# Shaping an antibody Fv against a Campylobacter DNA-binding domain

The surface this antibody is modelled to cover is a patchwork of helix and loop, drawn mostly from the middle and the C-terminal stretch of a small protein. That protein is an excisionase family DNA-binding domain-containing protein from Campylobacter ureolyticus, and the sequence used may be just one domain of it.

The target: MENTITKQTPRMLRASQVAKLYSVSIPTVWRLVASGKLKTIKPTANITLFKADEVDEFFTTDIRTDKKD

The starting Fv: VH: QVQLVQSGGEVKKPGASVKVSCKASGYTFTNYLISWVRQAPGQGLEWMGWINPHYGFTNYEQKFQGRVTMTTDTSTGTAYMELRSLTSDDTAVYYCARLYPSKSSKSGVRALGVWGQGTTVTVSS VL: DIQLTQSPDSLAVSLGERATINCKSSQSLFRSTSQKYVLAWYQQKPGQPPKLLIYWASTRASGVPDRFSGSGSGTDFTLTISSLQAEDVAVYYCQQSLLGPYTFGGGTKVDIK

Predicted structure:
């Protein structure tokens, strides 16, 4: 919510939105969750969400961690 | 030493496709994302998307979704951007750019530190 | 999408004087995992590709002169050229890369008065 001045809620995505944004299949999103590469939040039993900035960080990860090329 | 060298300018008719290449050298190609940015004459910069050459992940700006395909050839260290169903609104200089590397894996610097020279695509009838 | 609004659209500054360019984001550019504002500044001269000046809002890229500095937090960011030189005549862009789609500001043209 762009206009929310009193809340600091992270932007949240559903698995289908993750798949569309990063050009992967929905089953691939769930495989990434199962392997621990993506974390989920379950505000209710029927709703599974992803923090948008954590998702973007994963898909843009430079494999040369802690070392400048 | 780090260089991105792009393919030459092209003139296309509406409805055609264009595929621009971006040859990388001087670094390990699969370690860095390649972004594509375009600039229409007299206009500002417009981000199109990026590709992660190691995993093959892509992220496209919504207006290009369905018309753009970004790929890489890791054996040659070359990135490609194909834009389909061209109109005169697609006349622009198209740049590839490499993300500036992070000093920490947790932070990931996603600034565009190295740029290709640009490829002019002109779409006219 | 995160919108970036630059101001002014253009400015003219006498040689040796300070130039100030503002960039306002539609939402905070803070990334909690890095504790950084993911905002960059670029310089573009006619006929050339853009050149990275500043990343993480305030960190100068390698080889960028000390007269260029970035500042700001939250949604409000500033690029300052402390003593304008002839070679600084260019268009300047801010860019966010916190969330895809990444976006650029509209640009600010800097000329010599």
């Amino acid at each position: 919510m762009e206009n929310t001045i009193t809340k600091q809620t992270p932007r949240m995505l559903r698995a289908s939105q993750v798949a569309k944004l990063y050009s992967v299949s929905i089953p691939t999103v769930w495989r990434l969750v199962a392997s621990g590469k993506l974390k989920t939040i379950k505000p209710t039993a029927n709703i599974t969400l992803f923090k948008a900035d954590e998702v973007d960080e994963f898909f843009t990860t430079d494999i040369r961690t802690d070392k400048k090329d | 030493q780090v260089q991105l060298v792009q393919s030459g300018g092209e003139v296309k008719k509406p409805g055609a496709s264009v595929k621009v290449s971006c040859k990388a050298s001087g670094y390990t190609f699969t370690n860095y994302l390649i972004s594509w940015v375009r600039q229409a004459p007299g206009q500002g910069l417009e981000w199109m998307g990026w590709i992660n050459p190691h995993y093959g992940f892509t992220n496209y700006e919504q207006k290009f979704q369905g018309r753009v395909t970004m790929t890489t050839d890791t054996s040659t260290g070359t990135a490609y951007m194909e834009l389909r169903s061209l109109t005169s609104d697609d006349t622009a200089v198209y740049y590839c750019a490499r993300l500036y590397p992070s000093k920490s894996s947790k932070s990931g610097v996603r600034a565009l530190g190295v740029w290709g020279q640009g490829t002019t695509v002109t779409v006219s009838s | 999408d995160i919108q970036l609004t630059q101001s002014p659209d253009s400015l003219a500054v006498s040689l040796g004087e300070r130039a100030t360019i503002n960039c306002k984001s539609s939402q905070s550019l803070f990334r909690s995992t890095s504790q950084k504002y993911v905002l960059a500044w670029y310089q573009q001269k006619p006929g050339q590709p853009p050149k990275l000046l500043i990343y993480w809002a305030s960190t100068r890229a390698s080889g960028v002169p000390d007269r260029f500095s970035g500042s700001g937090s939250g949604t409000d960011f500033t690029l300052t050229i402390s003593s304008l030189q002839a070679e600084d005549v260019a268009v300047y862009y801010c860019q966010q890369s916190l969330l895809g789609p990444y976006t650029f500001g509209g640009g600010t043209k800097v000329d010599i008065k």

All structures and shifts in binding described here are computed, not measured. Antibody residues carry a VH or VL label and are numbered sequentially along each chain, while unlabelled residues belong to the target. Each trial alters the best design so far, called the reference, and is compared with it.

## The heavy and light CDR loops

Trial 1 makes VH Y32D/S104W, in CDR-H1 and CDR-H3. The starting design has no dependable placement on the target, so neither old residue has known partners. Predicted affinity is about the same. Adding a charge to one loop and a large ring to another leaves the placement unresolved.

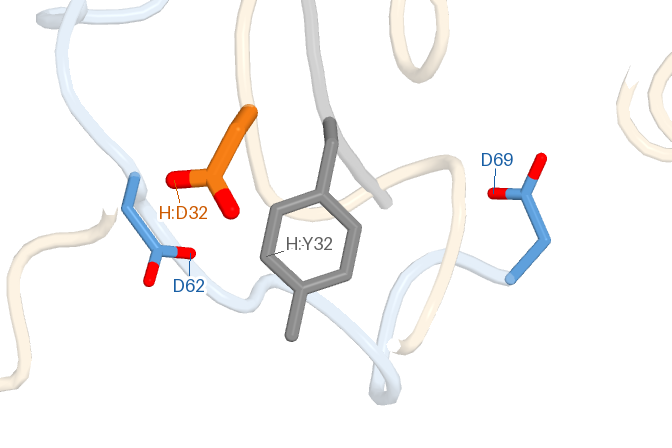
VH Y32D near the target's Asp62 and Asp69, with the old side chain gray, the new one orange and target residues blue. Throughout, dashed lines are the polar contacts of just the one model drawn; the text follows the consensus of the predictions, so the two can differ.

Trial 2 is VL S28N, at a CDR-L1 serine that likewise has no assignable contacts. The calculation shows no preference. One small polar side chain replaces another, and the binding mode remains uncertain.

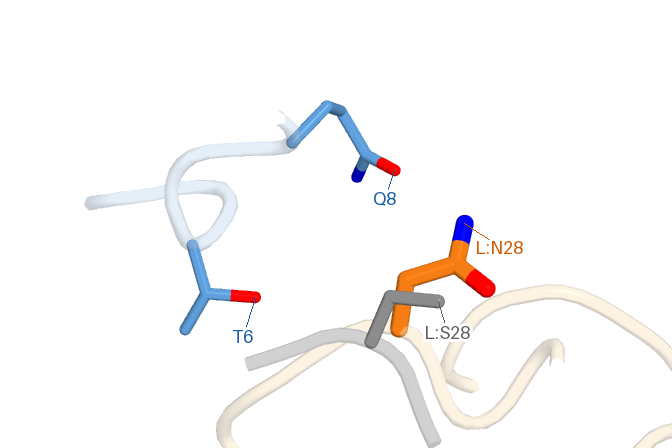
VL S28N with the target's Thr6 and Gln8.

In trial 3, VH V109L lengthens a CDR-H3 valine whose partners are unknown. There is no predicted gain or loss, and still no trustworthy complex to inspect.

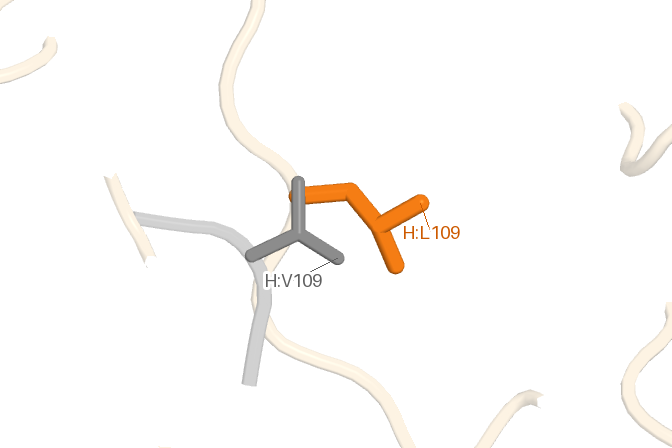
VH V109L, with no target residue close enough to draw.

Trial 4 combines VH Y27K/S104T in CDR-H1 and CDR-H3, again with no contacts to go on. Predicted affinity holds level. Trading a ring for a positive charge and adding a methyl group does not settle the Fv on the target.

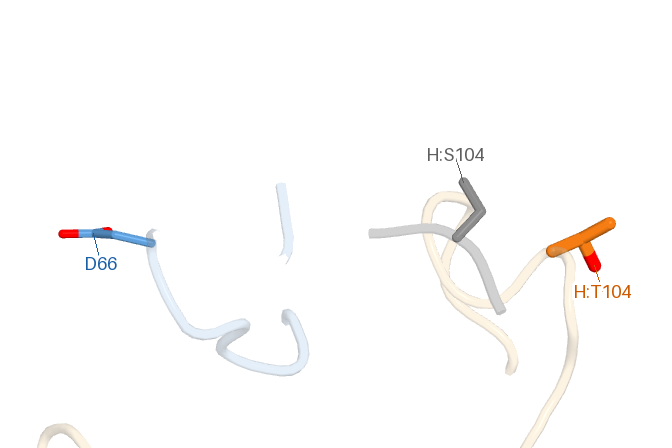
VH S104T with the target's Asp66.

Trial 5 pairs VH S105Q/VL Y102F, one in each chain's third CDR, neither with established partners. The variant is expected to bind about as well as the reference. Its placement is just as uncertain, so the starting design stays.

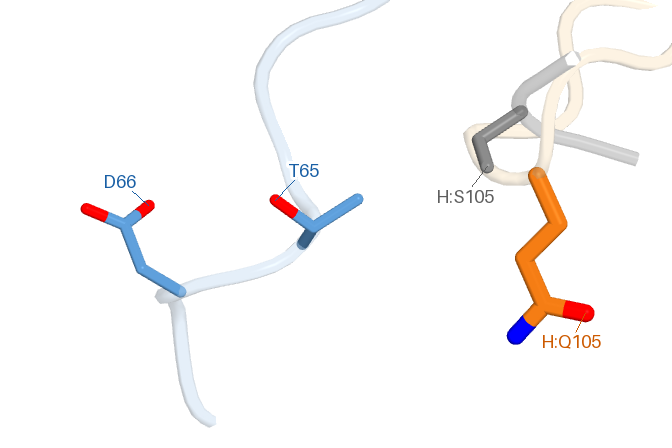
VH S105Q with the target's Thr65 and Asp66.

Trial 6 makes VL P101L, replacing a CDR-L3 proline with no assignable contacts. Predicted affinity increases, and this design becomes the reference. The Fv now has a defined position on the target, yet VL Leu101 makes no consistent contact itself, so the effect is probably indirect. Proline restricts the backbone, and removing it may let the neighboring VL Gly100 offer its backbone to Tyr22 and Asp56.

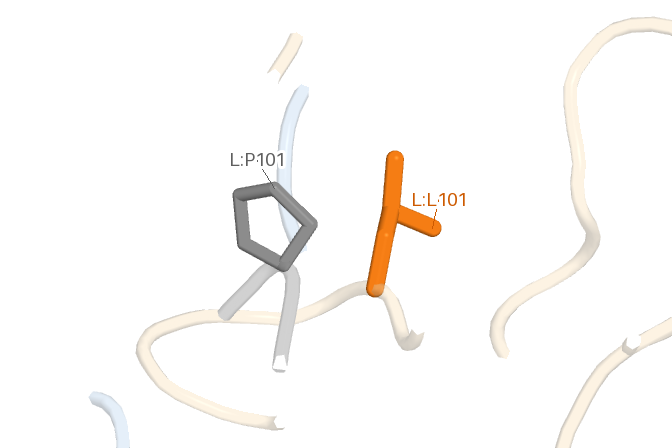
VL P101L, with no target residue near enough to show.

## CDR-H2 beside Phe58 and Ile63

Trial 7 is VH Y55L. In the reference, this CDR-H2 tyrosine lies against Phe58, on a helix, and Ile63, in the loop that follows. The calculation rates the two designs about equally. The leucine keeps Phe58 but not Ile63, which VH His54 also lets go. An aliphatic side chain apparently serves this greasy spot adequately.

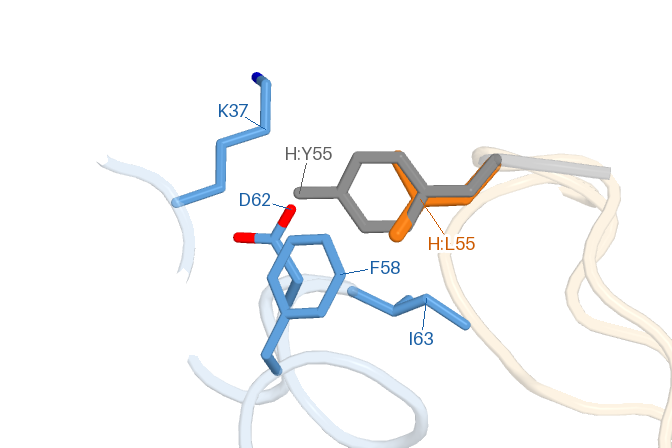
VH Y55L among the target's Lys37, Phe58, Asp62 and Ile63.

Trial 8 makes VH Y55I/S104G, changing the same tyrosine on Phe58 and Ile63 along with a CDR-H3 serine that has no lasting contact. Predicted affinity is essentially unchanged. The isoleucine rests on Phe58 and Phe59, while the glycine finds no regular partner. One hydrophobic contact seems to stand in for another, and the reference keeps its tyrosine.

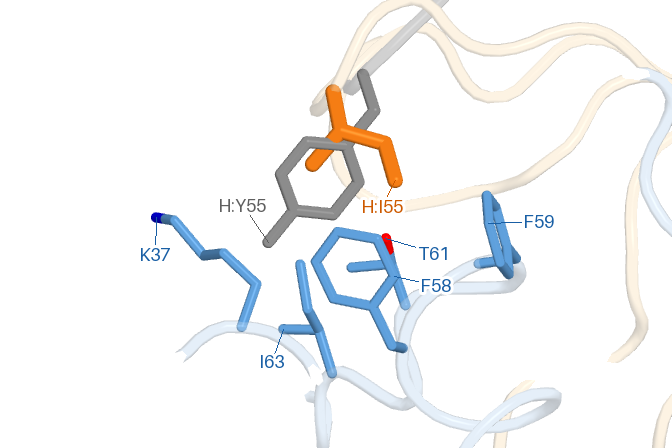
VH Y55I with the target's Lys37, Phe58, Phe59, Thr61 and Ile63.

## Across the site, from Tyr22 to Arg64

Trial 9 is VL G100T, at the CDR-L3 glycine whose backbone hydrogen-bonds to Tyr22 and Asp56. The result is a predicted loss. The threonine keeps the backbone bond to Asp56 but only leans on Tyr22. VL Gln27 gains a hydrogen bond to Arg11 and VL Thr33 meets Glu54, while CDR-H2 loosens: VH Tyr55 leaves Ile63, VH Phe57 leaves Leu32, and VH Asn59 loses its bond to Ser23. A branched side chain may not fit where the backbone approaches so closely, shifting the whole Fv.

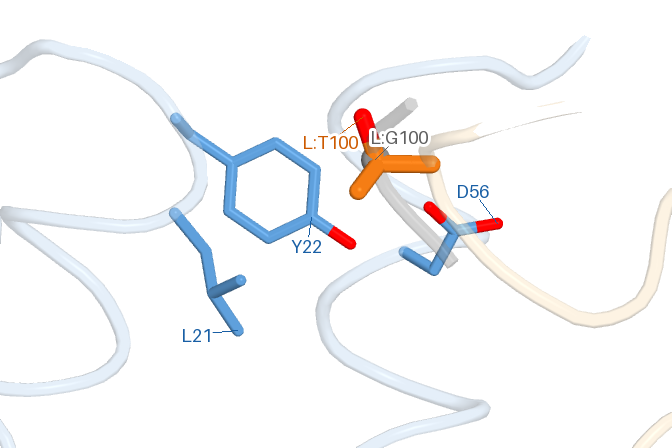
VL G100T with the target's Leu21, Tyr22 and Asp56.

Trial 10 makes VH N31R in CDR-H1, where the asparagine rests against Arg64. Predicted binding stays about where it was. The arginine merely grazes Asp62, Ile63, Arg64, Lys68 and Asp69, and VL Thr33 moves from Glu57 to Glu54. This stretch of the target mixes both charges, which may be why the long cation finds no firm partner.

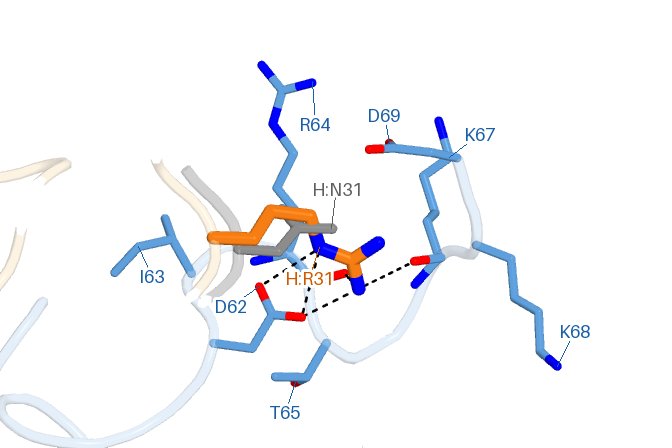
VH N31R beside the target's Asp62, Ile63, Arg64, Thr65, Lys67, Lys68 and Asp69.

In trial 11, VH S105Y replaces a CDR-H3 serine that only brushes Thr61 and Asp62. The change is neither favored nor disfavored by the calculation. The tyrosine forms no persistent contact, so its extra surface appears to go unused.

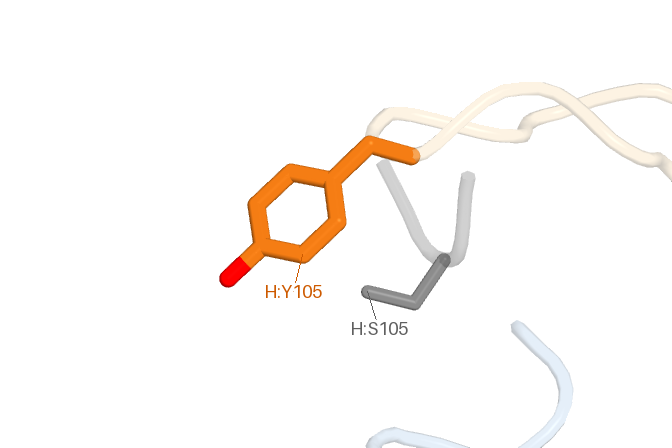
VH S105Y, with the old binder laid onto the new pose and no target residue close enough to draw.

Trial 12 is VH N59A. This CDR-H2 asparagine hydrogen-bonds to Ser23 and the backbone of Leu21, and sits against Tyr22. Predicted affinity hardly moves. The alanine just skims Leu21, and other contacts go too: VH Tyr32 with Asp62, VH Phe57 with Leu32, and the VL Gly100 backbone bond to Tyr22. The contacts do not explain this tolerance. It also cautions against blaming trial 9 on any single lost bond, since several of the same ones vanish here.

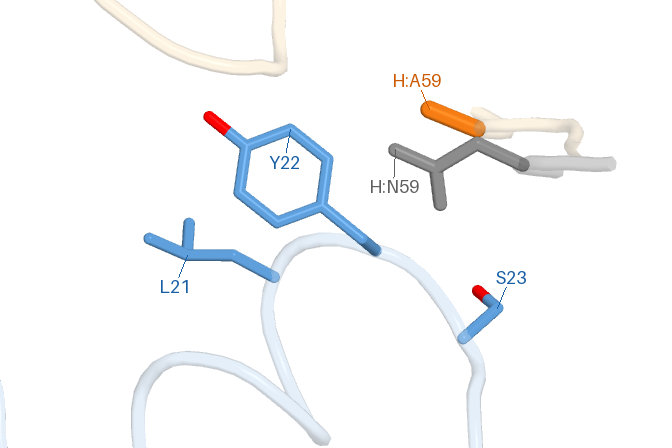
VH N59A with the target's Leu21, Tyr22 and Ser23.

Trial 13, VH Y55F, takes the hydroxyl off the tyrosine that covers Phe58 and Ile63. This design is expected to be a weaker binder. The phenylalanine retains only Phe58, VH Tyr32 parts from Asp62 and VH Phe57 from Leu32, while VL Leu99 picks up Leu21. Leucine and isoleucine also lack the hydroxyl and miss Ile63, yet carried no predicted cost, so the contacts leave this result unexplained.

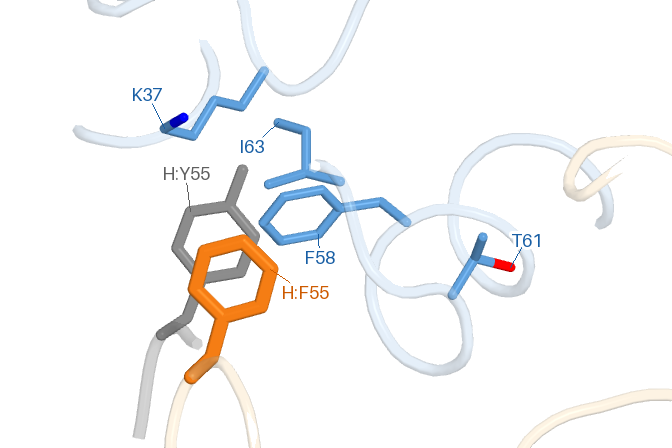
VH Y55F with the target's Lys37, Phe58, Thr61 and Ile63.

Trial 14 joins VH Y55W/VL L99P. The tyrosine lies on Phe58 and Ile63, and the CDR-L3 leucine on Ala52 and Asp56. Predicted affinity decreases, and the Fv no longer has a reliable placement. Tryptophan may be too bulky, or proline may distort CDR-L3, but the two cannot be judged separately. The reference still carries only VL P101L.

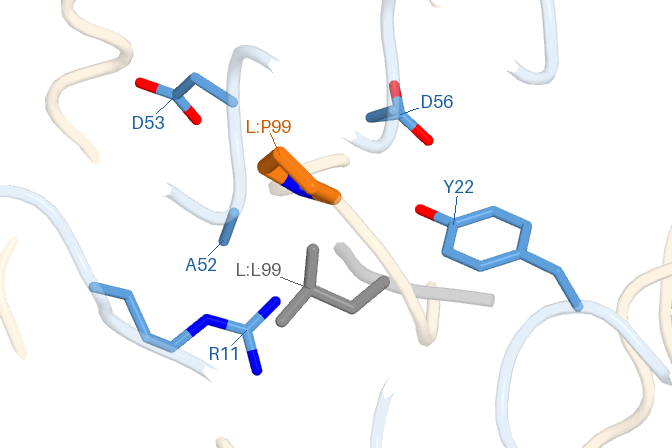
VL L99P with the target's Arg11, Tyr22, Ala52, Asp53 and Asp56.

## CDR-H3 and the helix bearing Asp56

Trial 15 makes VH V109L/R110K in CDR-H3. The valine has no stable partner, while the arginine forms a salt bridge with Asp56 and both hydrogen-bonds to and presses against Thr60. The pair is favored by the calculation and becomes the reference.

The lysine keeps the salt bridge and lies along Asp56, Thr60 and Thr61. New backbone hydrogen bonds link VH Leu109 to Arg64, VH Ser105 to Thr61, and VL Thr33 to Asp53, although VL Thr33 leaves Glu57 and VH Trp50 leaves Phe59. A slimmer cation may let the loop settle closer to the helix. Still, neither change can take the credit alone, because VH V109L was tried by itself only before the Fv had a defined position.

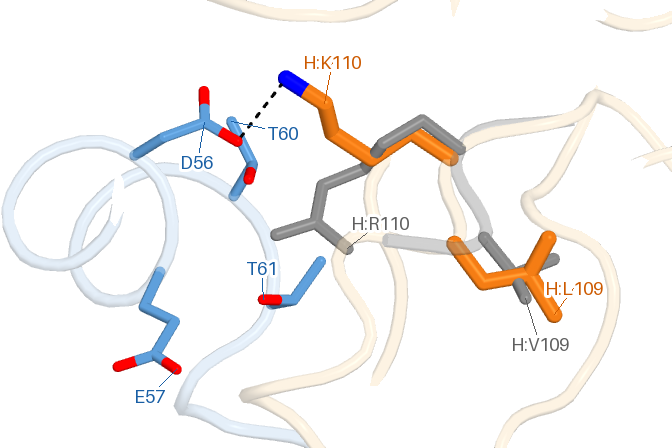
VH V109L/R110K with the target's Asp56, Glu57, Thr60 and Thr61.

## CDR-L1 beside Asp53 and Glu54

Trial 16 is VL T33Y, at a CDR-L1 threonine that touches Asp53 and bonds to it through its backbone. It brings a predicted gain and is carried into the reference. The tyrosine preserves those contacts and extends to Glu54, which it lies against and hydrogen-bonds to. VH Asn31 also meets Arg64. A long ring with a polar tip plausibly suits this acidic face, since it can cover a side chain and still satisfy a carboxylate.

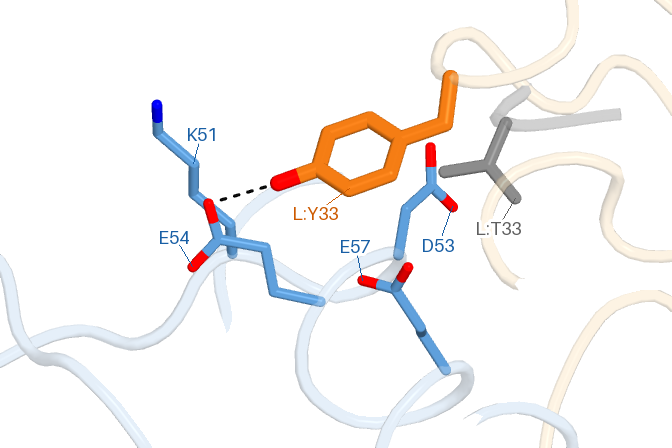
VL T33Y with the target's Lys51, Asp53, Glu54 and Glu57.

Trial 17 makes VL F30I, at a CDR-L1 phenylalanine with no regular target contact. Predicted affinity is comparable, so the phenylalanine stays. The isoleucine has no lasting partner either, but its neighbors rearrange. VL Arg31 lies against Asp56 and forms a salt bridge with Glu57, while VL Tyr33 releases Glu54. These shifts may roughly cancel.

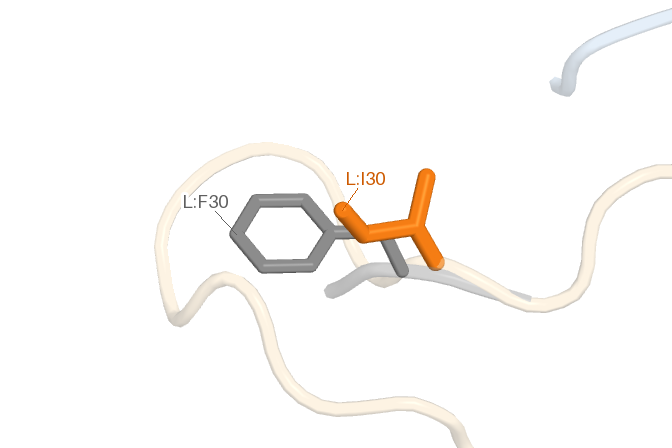
VL F30I, with no target residue within drawing range.

Trial 18 combines VL F30I/Y33T, replacing the same phenylalanine and the tyrosine that engages Asp53 and Glu54. The calculation finds little difference, and the reference stands. The isoleucine glances off Gln8, and the threonine keeps the backbone bond to Asp53 and adds another hydrogen bond to it. VL Arg31 again pairs with Glu57, and VH Ser105 bonds to Asp62. These may make up for losing Glu54, which suggests that the tyrosine's advantage depends on the rest of the loop.

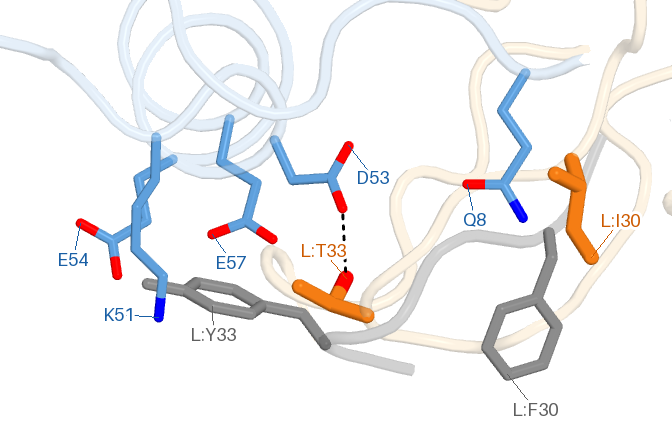
VL F30I/Y33T with the target's Gln8, Lys51, Asp53, Glu54 and Glu57.

## The whole interface

The best design is the one from trial 16, carrying VH V109L/R110K and VL T33Y/P101L. It is expected to be a far stronger binder than the start, and its interface is modelled with confidence.

Its sequence: VH: QVQLVQSGGEVKKPGASVKVSCKASGYTFTNYLISWVRQAPGQGLEWMGWINPHYGFTNYEQKFQGRVTMTTDTSTGTAYMELRSLTSDDTAVYYCARLYPSKSSKSGLKALGVWGQGTTVTVSS VL: DIQLTQSPDSLAVSLGERATINCKSSQSLFRSYSQKYVLAWYQQKPGQPPKLLIYWASTRASGVPDRFSGSGSGTDFTLTISSLQAEDVAVYYCQQSLLGLYTFGGGTKVDIK

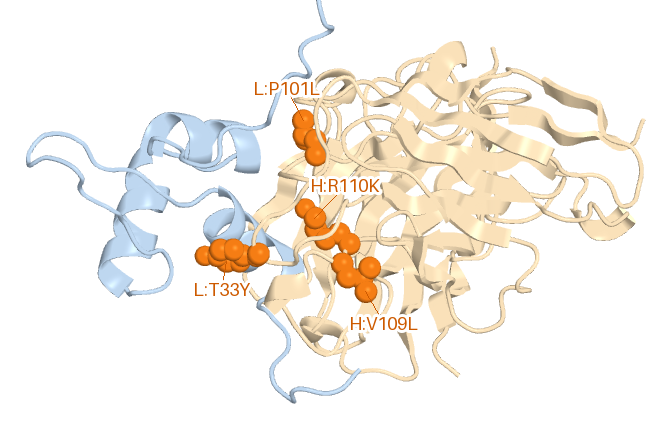
The final complex, with the target pale blue, the binder pale orange and the side chains that differ from the start as orange spheres.

The predictions favor a binder that serves two kinds of surface. The first is hydrophobic and is covered mainly by CDR-H2. VH Trp50 lies on Tyr22, Phe59 and Thr60, VH Phe57 on Val24, Leu32, Phe58 and Phe59, and VH Tyr55 on Lys37, Phe58 and Ile63. VH position 55 tolerates leucine, or isoleucine alongside VH S104G, but phenylalanine is disfavored.

The second is the acidic helix face from Asp53 to Glu57, where the modelled partners are cations and hydrogen-bond donors. VH Lys110 and VL Arg31 both form salt bridges with Asp56. VL Tyr33 reaches Asp53 and Glu54, though threonine does about as well when paired with VL F30I. Backbone bonds matter to the modelled fit too, with CDR-L1 holding Asp53 and CDR-H3 holding Glu57, Thr61 and Arg64.

In CDR-L3, the calculation favors leucine over proline at VL position 101 and glycine over threonine at VL position 100, where the backbone meets Tyr22 and Asp56. It also argues against combining VL L99P with VH Y55W. Larger side chains at VH positions 31 and 105 bring no predicted benefit in the forms tried, and the hydrogen bonds of VH Asn59 appear dispensable.